# Minibinder variants against ribosomal protein uL22

The binder covered a mostly helical surface of large ribosomal subunit protein uL22 from Bacteroidota, along with an adjoining loop. Nonpolar side chains lay there among polar and charged ones.

Target sequence: MEAVAKLKDFPTSPRKARLVADLIRGKKVNQALGILTYQPQQAAPVIKKVLLSAIANWQNKNEDARIEDADLYVKTIMIDGGRMLKRLRPAPQGRAYRVRKRSQHITIVVDTLENQSA

Starting minibinder, 78 residues: GPPDPEEAFAELRRFLRLDVDGTEASILLLIFGDDLERMGIDRLLLARFVRSMIDSPEFDYSPRQRAFLERYERRLRQ

A model of the two together, with the target as the first chain:
């Protein structure tokens, strides 16, 4: 029922990307796409592409459904970056430790809103 | 977002002329077409536009994507 899309190694500020992610989390996909279209941040076009990929993945899993009737929403959006630097103990050397690249992983999950009976 | 359905339709048309593939075009048409209907766009105008997008040689739709769009066009004409 849900569908996922991911993008690895996106080189943008995690703080700016998370601001955009917060605007669309929980929104219906039409609202989220509209928000992303008008956002000036560099991350917005990329997040829009990932959202479109998640919607396409849902459509491929649900061929008989109409996506316009499915009430798809952004169930999850995660900007997951930079935590790969955890080490037990860094070496005490005079050199810079800029060997670890910060990368942002964008994950978007879409799902249908169901008529709740509860 | 723009409250005017004519303005929103113009923006959709402009966006579809950018470098989007057939998958992206089909999803944008279905999702924003529904929004345009809710805003009061002329359904026959939208149906003609959807038909023109289906028939465009510039988009490489899969058979499934084409079927989704043709189903949508039929619904718009009802």
């Amino acid at each position: 029922m849900e569908a996922v899309a991911k993008l690895k190694d996106f080189p943008t500020s995690p703080r700016k990307a998370r601001l955009v992610a917060d605007l669309i989390r929980g929104k219906k996909v039409n609202q989220a796409l509209g928000i992303l279209t008008y956002q000036p941040q560099q991350a917005a076009p990329v997040i829009k592409k990932v959202l479109l990929s998640a919607i396409a993945n849902w459509q491929n899993k649900n061929e008989d459904a109409r996506i316009e009737d499915a009430d798809l929403y952004v169930k999850t959006i995660m900007i997951d970056g930079g935590r790969m630097l955890k080490r037990l103990r860094p070496a005490p050397q005079g050199r810079a430790y800029r060997v670890r690249k910060r990368s942002q992983h964008i994950t978007i999950v879409v799902d249908t809103l169901e008529n709740q009976s509860a | 977002g723009p409250p005017d359905p004519e303005e929103a339709f113009a923006e959709l048309r402009r966006f579809l002329r950018l470098d989007v593939d057939g998958t992206e075009a089909s999803i944008l048409l279905l999702i924003f077409g529904d929004d345009l209907e809710r805003m009061g766009i002329d359904r026959l105008l939208l149906a003609r536009f959807v038909r023109s997008m289906i028939d465009s040689p510039e988009f490489d739709y899969s058979p499934r994507q084409r079927a989704f769009l043709e189903r949508y066009e039929r619904r718009l004409r009802q």

All structures and changes in binding described here were computed, and none was measured. Each design was made from, and compared with, the best one so far, called the reference. Swaps always refer to binder residues.

## 1. G1→W and L30→R

G1 lay in a loop and L30 in helix 2, with unknown contacts because the starting binder could not be placed reliably on the target. Predicted affinity fell. The variant could not be placed either, leaving the result unexplained.

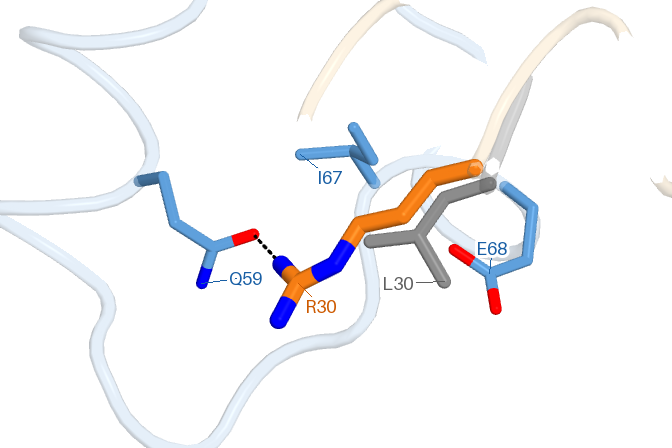
L30→R beside target Q59, I67 and E68, with the old side chain gray, the new one orange and target residues blue. The close-ups each come from a single predicted structure, whose polar contacts are dashed; some don't hold up in repeat predictions, and the text doesn't count them.

## 2. D35→R and R64→E

These swaps reversed charges in helices 2 and 4, at positions with no known partners. The pair was predicted to be damaging. No dependable pose emerged, and neither swap could be singled out.

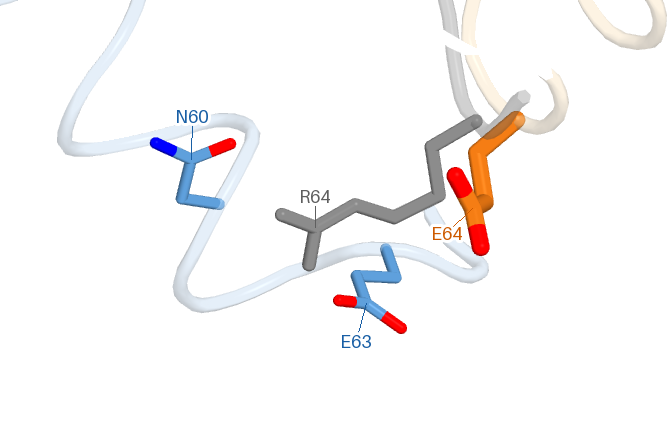
R64→E near target N60 and E63.

## 3. D35→E

D35, its contacts still unknown, was lengthened by one carbon. The swap was predicted to be tolerated, with about the same affinity, and the start remained the reference. E35 hydrogen-bonded to target N30, apparently without net benefit.

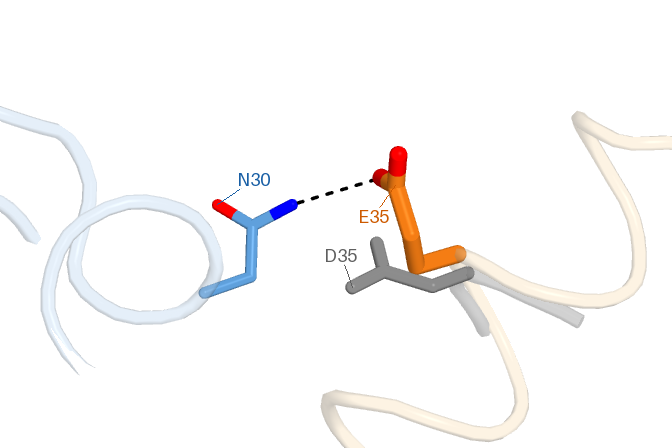
D35→E beside target N30.

## 4. R64→K

R64, also without an assigned partner, became another positive residue. Predicted affinity rose, and this design became the reference. K64 lay against target E63 and formed a salt bridge with it. That pairing may have helped, though arginine can make it too, so the contacts did not explain the preference.

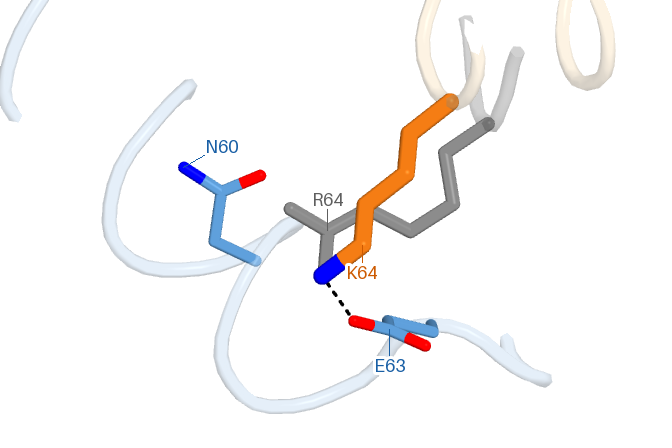
R64→K with target N60 and E63.

## 5. R71→T

In helix 4, R71 had hydrogen-bonded to the backbone of target A65. With threonine, predicted affinity decreased. T71 only grazed target R66, and binder F68 lost contact with target E63. The short, neutral side chain probably offered this target loop little to replace the lost bond.

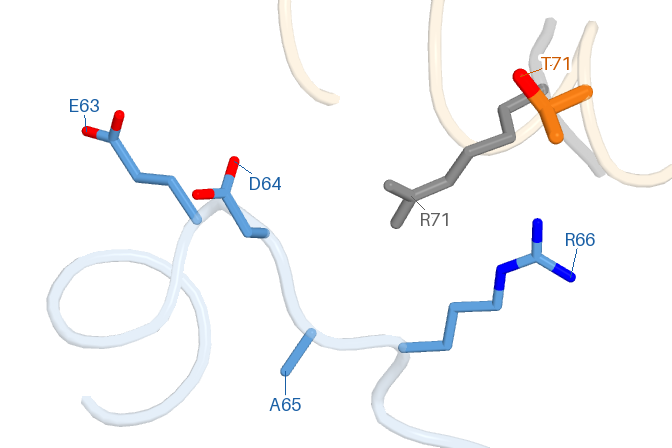
R71→T beside target E63, D64, A65 and R66.

## 6. I27→E

I27 in helix 2 had nestled among target L52, I55, A56 and I67. Glutamate was predicted to be severely damaging. The binder no longer had a reliable pose, plausibly because burying a charge in this nonpolar patch would strip away its water without supplying a partner.

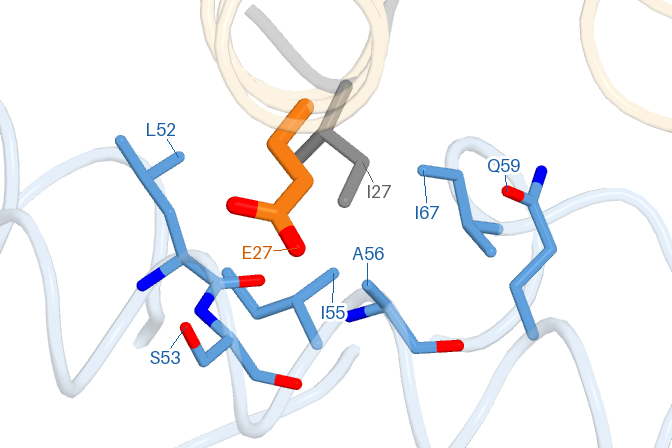
I27→E laid onto the reference pose, near target L52, I55, A56 and I67.

## 7. D19→H and R71→D

Loop residue D19 had hydrogen-bonded through its backbone to target K49, while R71 had bonded to the backbone of target A65. Predicted affinity increased, and both swaps entered the reference.

H19 rested against target K48 and hydrogen-bonded to it. D71 formed a salt bridge with target R66, although it sat near negative target E68. Binder L28, L30 and F32 gained packing with target L33, E68 and N30, respectively, while binder K64 and F68 lost packing with target E63. Either new pairing, or the altered seating, could have accounted for the gain.

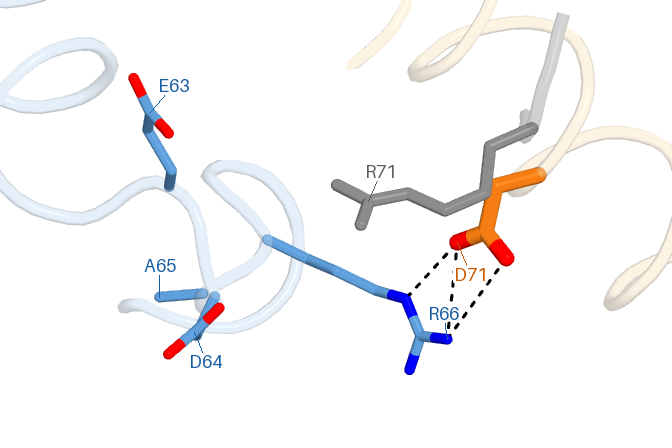
R71→D near target E63, D64, A65 and R66.

## 8. F68→A

The ring of F68 in helix 4 had leaned on target Q59. Removing it was predicted to be damaging. A68 scarcely reached Q59, and binder F15 and D34 lost packing with target T37 and E68, although binder K64 regained it with target E63. The ring's bulk probably helped seat the binder.

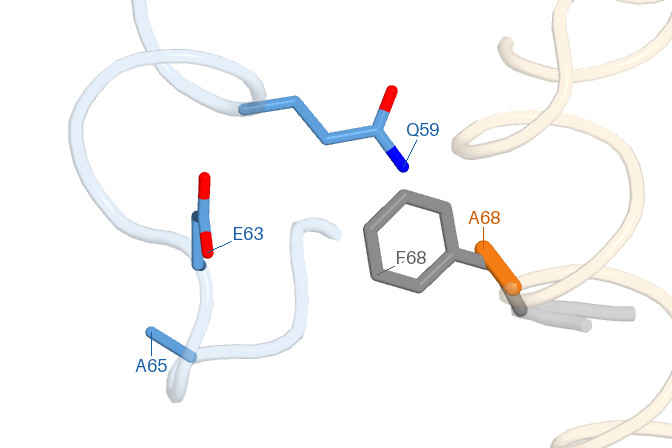
F68→A with target Q59, E63 and A65.

## 9. D34→A

D34 in helix 2 had touched target E68 and lain close to target D69. Alanine was predicted to be advantageous and was carried into the reference. A34 kept the E68 contact, so the benefit likely came from removing a negative charge beside an acidic stretch.

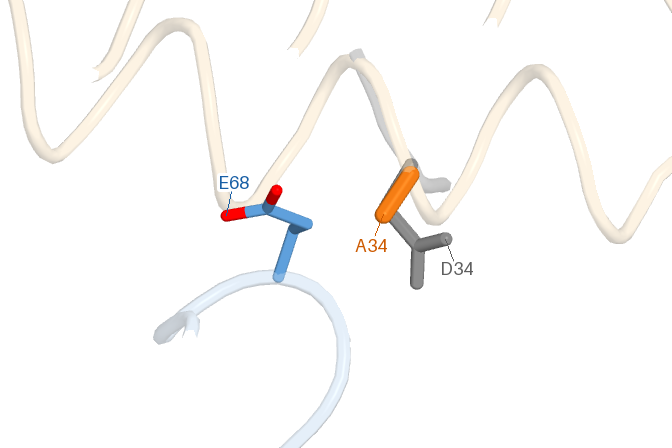
D34→A beside target E68.

## 10. F32→S

F32 in helix 2 had packed against target N30 and L33. Predicted affinity fell sharply with serine. S32 made no lasting target contact, suggesting that a small polar group could not cover the surface the ring had occupied.

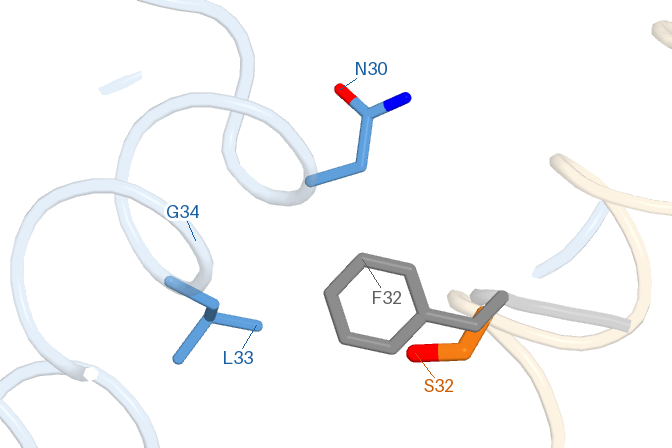
F32→S near target N30, L33 and G34.

## 11. L30→G

This swap removed a side chain that had rested on target I67 and E68. A large decrease in predicted affinity followed, and the binder's placement became uncertain. Lost packing was a likely cause, and glycine's flexibility may also have loosened helix 2.

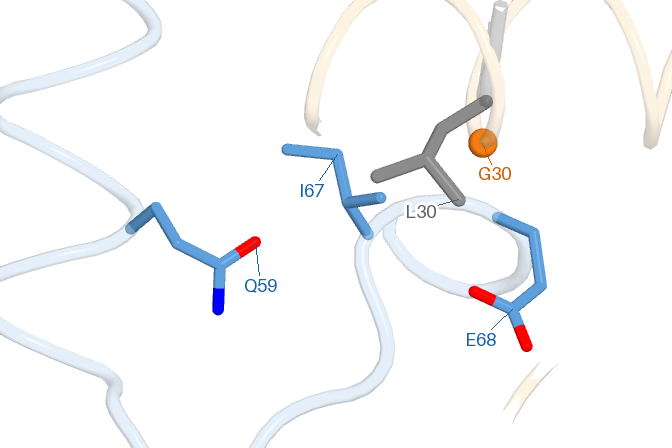
L30→G with target Q59, I67 and E68.

## 12. I27→W

Tryptophan replaced the isoleucine that contacted target L52, I55, A56 and I67. Predicted affinity fell steeply. W27 touched the same residues, but binder E24 lost its salt bridge to target K49, binder I31 its packing with target N30, and binder Q65 its hydrogen bond to target Q59. Binder R38 also approached positive target K28. The larger side chain probably pushed the interface out of register.

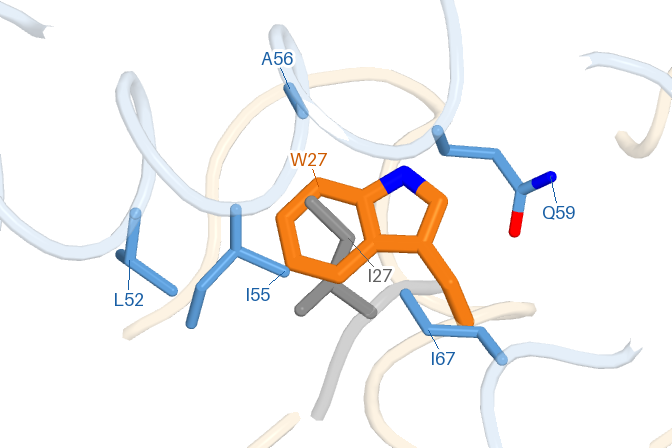
I27→W among target L52, I55, A56, Q59 and I67.

## 13. F32→W and D71→W

F32 had covered target N30 and L33, and D71 had paired with target R66 near target E68. Together the swaps were predicted to be highly damaging. W32 only brushed target N30 and G34, W71 lay against R66 without a salt bridge, and binder Q65 lost its bond to target Q59. Poor fit, lost charge pairing or both may have been responsible.

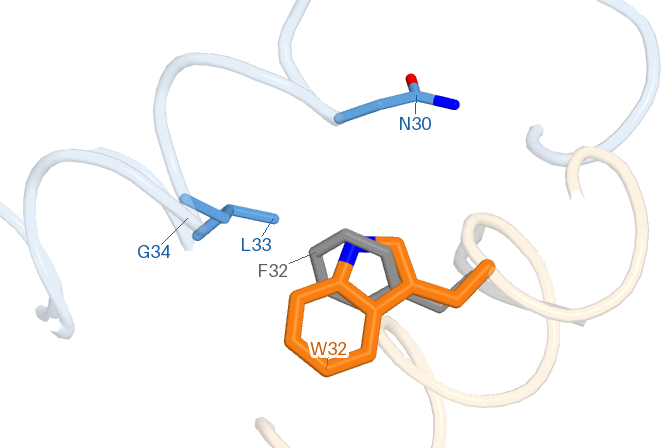
F32→W beside target N30, L33 and G34.

## 14. L30→Y

L30, which had lain against target I67 and E68, became a larger aromatic residue. Predicted affinity decreased greatly, and no trustworthy pose remained. Taken with the glycine result, this suggested a site suited to leucine's size and shape.

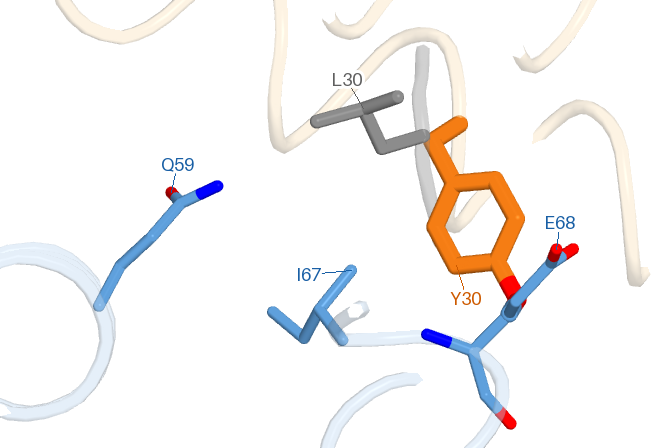
L30→Y near target Q59, I67 and E68.

## 15. F32→I and R75→E

F32 had contacted target N30 and L33. R75 in helix 4 had formed salt bridges with target E68 and D69 while touching the like-charged target R66. Predicted affinity fell a long way, and the variant could not be placed with confidence. Glutamate may have repelled the acidic pair, or isoleucine may have replaced the ring poorly, but the effects were not separated.

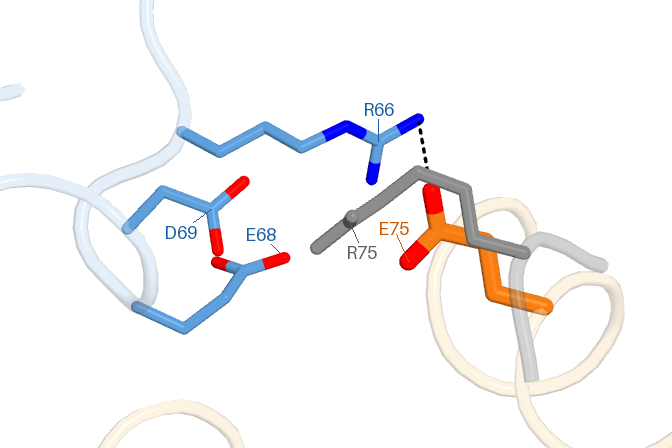
R75→E with target R66, E68 and D69.

## 16. F32→L and Y72→K

F32 had sat against target N30 and L33, and Y72 in helix 4 against target E68. This combination was predicted to be damaging. L32 held no consistent contact, and K72 hardly reached E68 despite its opposite charge. Among other shifts, binder F15 and Q65 lost contacts with target T37 and Q59, while binder H19 and K64 gained contacts with target K49 and E63. Losing either ring's packing could have explained the decrease.

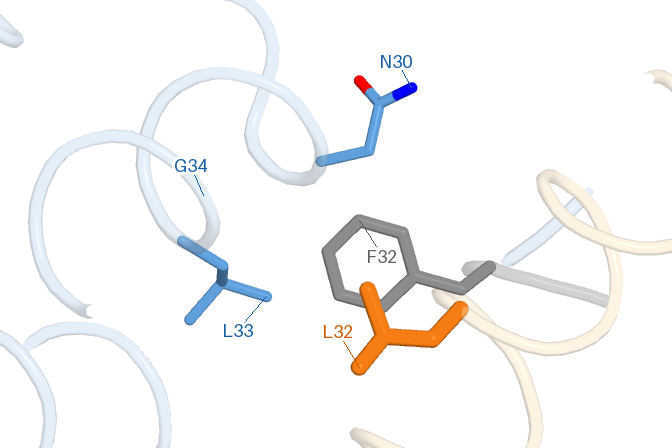
F32→L beside target N30, L33 and G34.

## 17. F15→I and K64→R

F15 in helix 1 had touched target T37, and K64 had formed a salt bridge with target E63. Predicted affinity rose greatly, making this design the reference.

I15 kept the T37 contact. R64 hydrogen-bonded to target N60 and the backbone of target Q59, and lay against E63. Binder E11, L28 and F32 gained packing with target Y38, K48 and G34, respectively. The smaller I15 may have allowed closer seating, and arginine's bonds may have contributed. Because lysine had outranked arginine in design 4, any benefit from R64 would have depended on the surrounding changes.

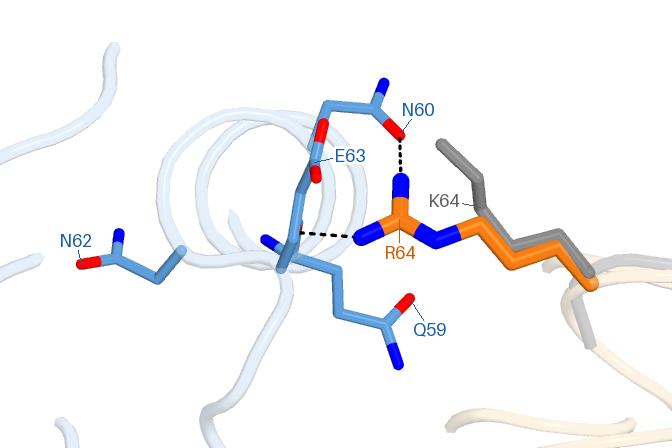
K64→R near target Q59, N60, N62 and E63.

## The best design

Design 17 ranked highest, with a confidently modelled interface and predicted affinity far above the start. It carried F15→I, D19→H, D34→A and R71→D, with position 64 back at its original arginine.

Final sequence: GPPDPEEAFAELRRILRLHVDGTEASILLLIFGADLERMGIDRLLLARFVRSMIDSPEFDYSPRQRAFLEDYERRLRQ

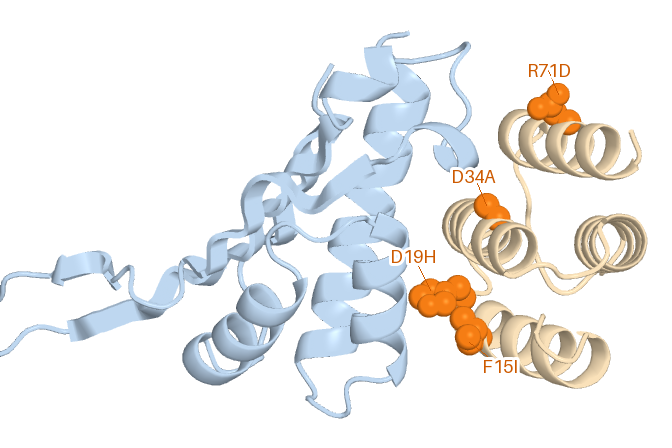
The whole final complex, with the target pale blue, the binder pale orange and side chains that differ from the start as orange spheres.

## What this target wanted from a binder

The predictions favored a closely fitted nonpolar face on helix 2. Binder I27 occupied the patch formed by target L52, I55, A56 and I67, flanked by binder L28, L30 and I31. Medium aliphatic side chains fared best at 27 and 30. Phenylalanine was preferred at 32, over target L33 and G34, although only its serine replacement was tested alone.

Around that core, the predictions favored complementary polar groups: binder H19 and E24 at target K48 and K49, binder D71 at target R66, and binder R75 at target E68 and D69. Either acidic residue was tolerated at binder position 35, near target N30. The binder's helix 4 also supplied a positive residue at 64 and the rings of F68 and Y72, against target Q59 and E68. In helix 1, nonpolar I15 met target T37. Several of these preferences rested on paired swaps or modelled contacts alone.

The predictions disfavored a negative charge at binder position 27 or 34, oversized rings at 27 or 30, threonine at 71, and very small residues at 30, 32 or 68.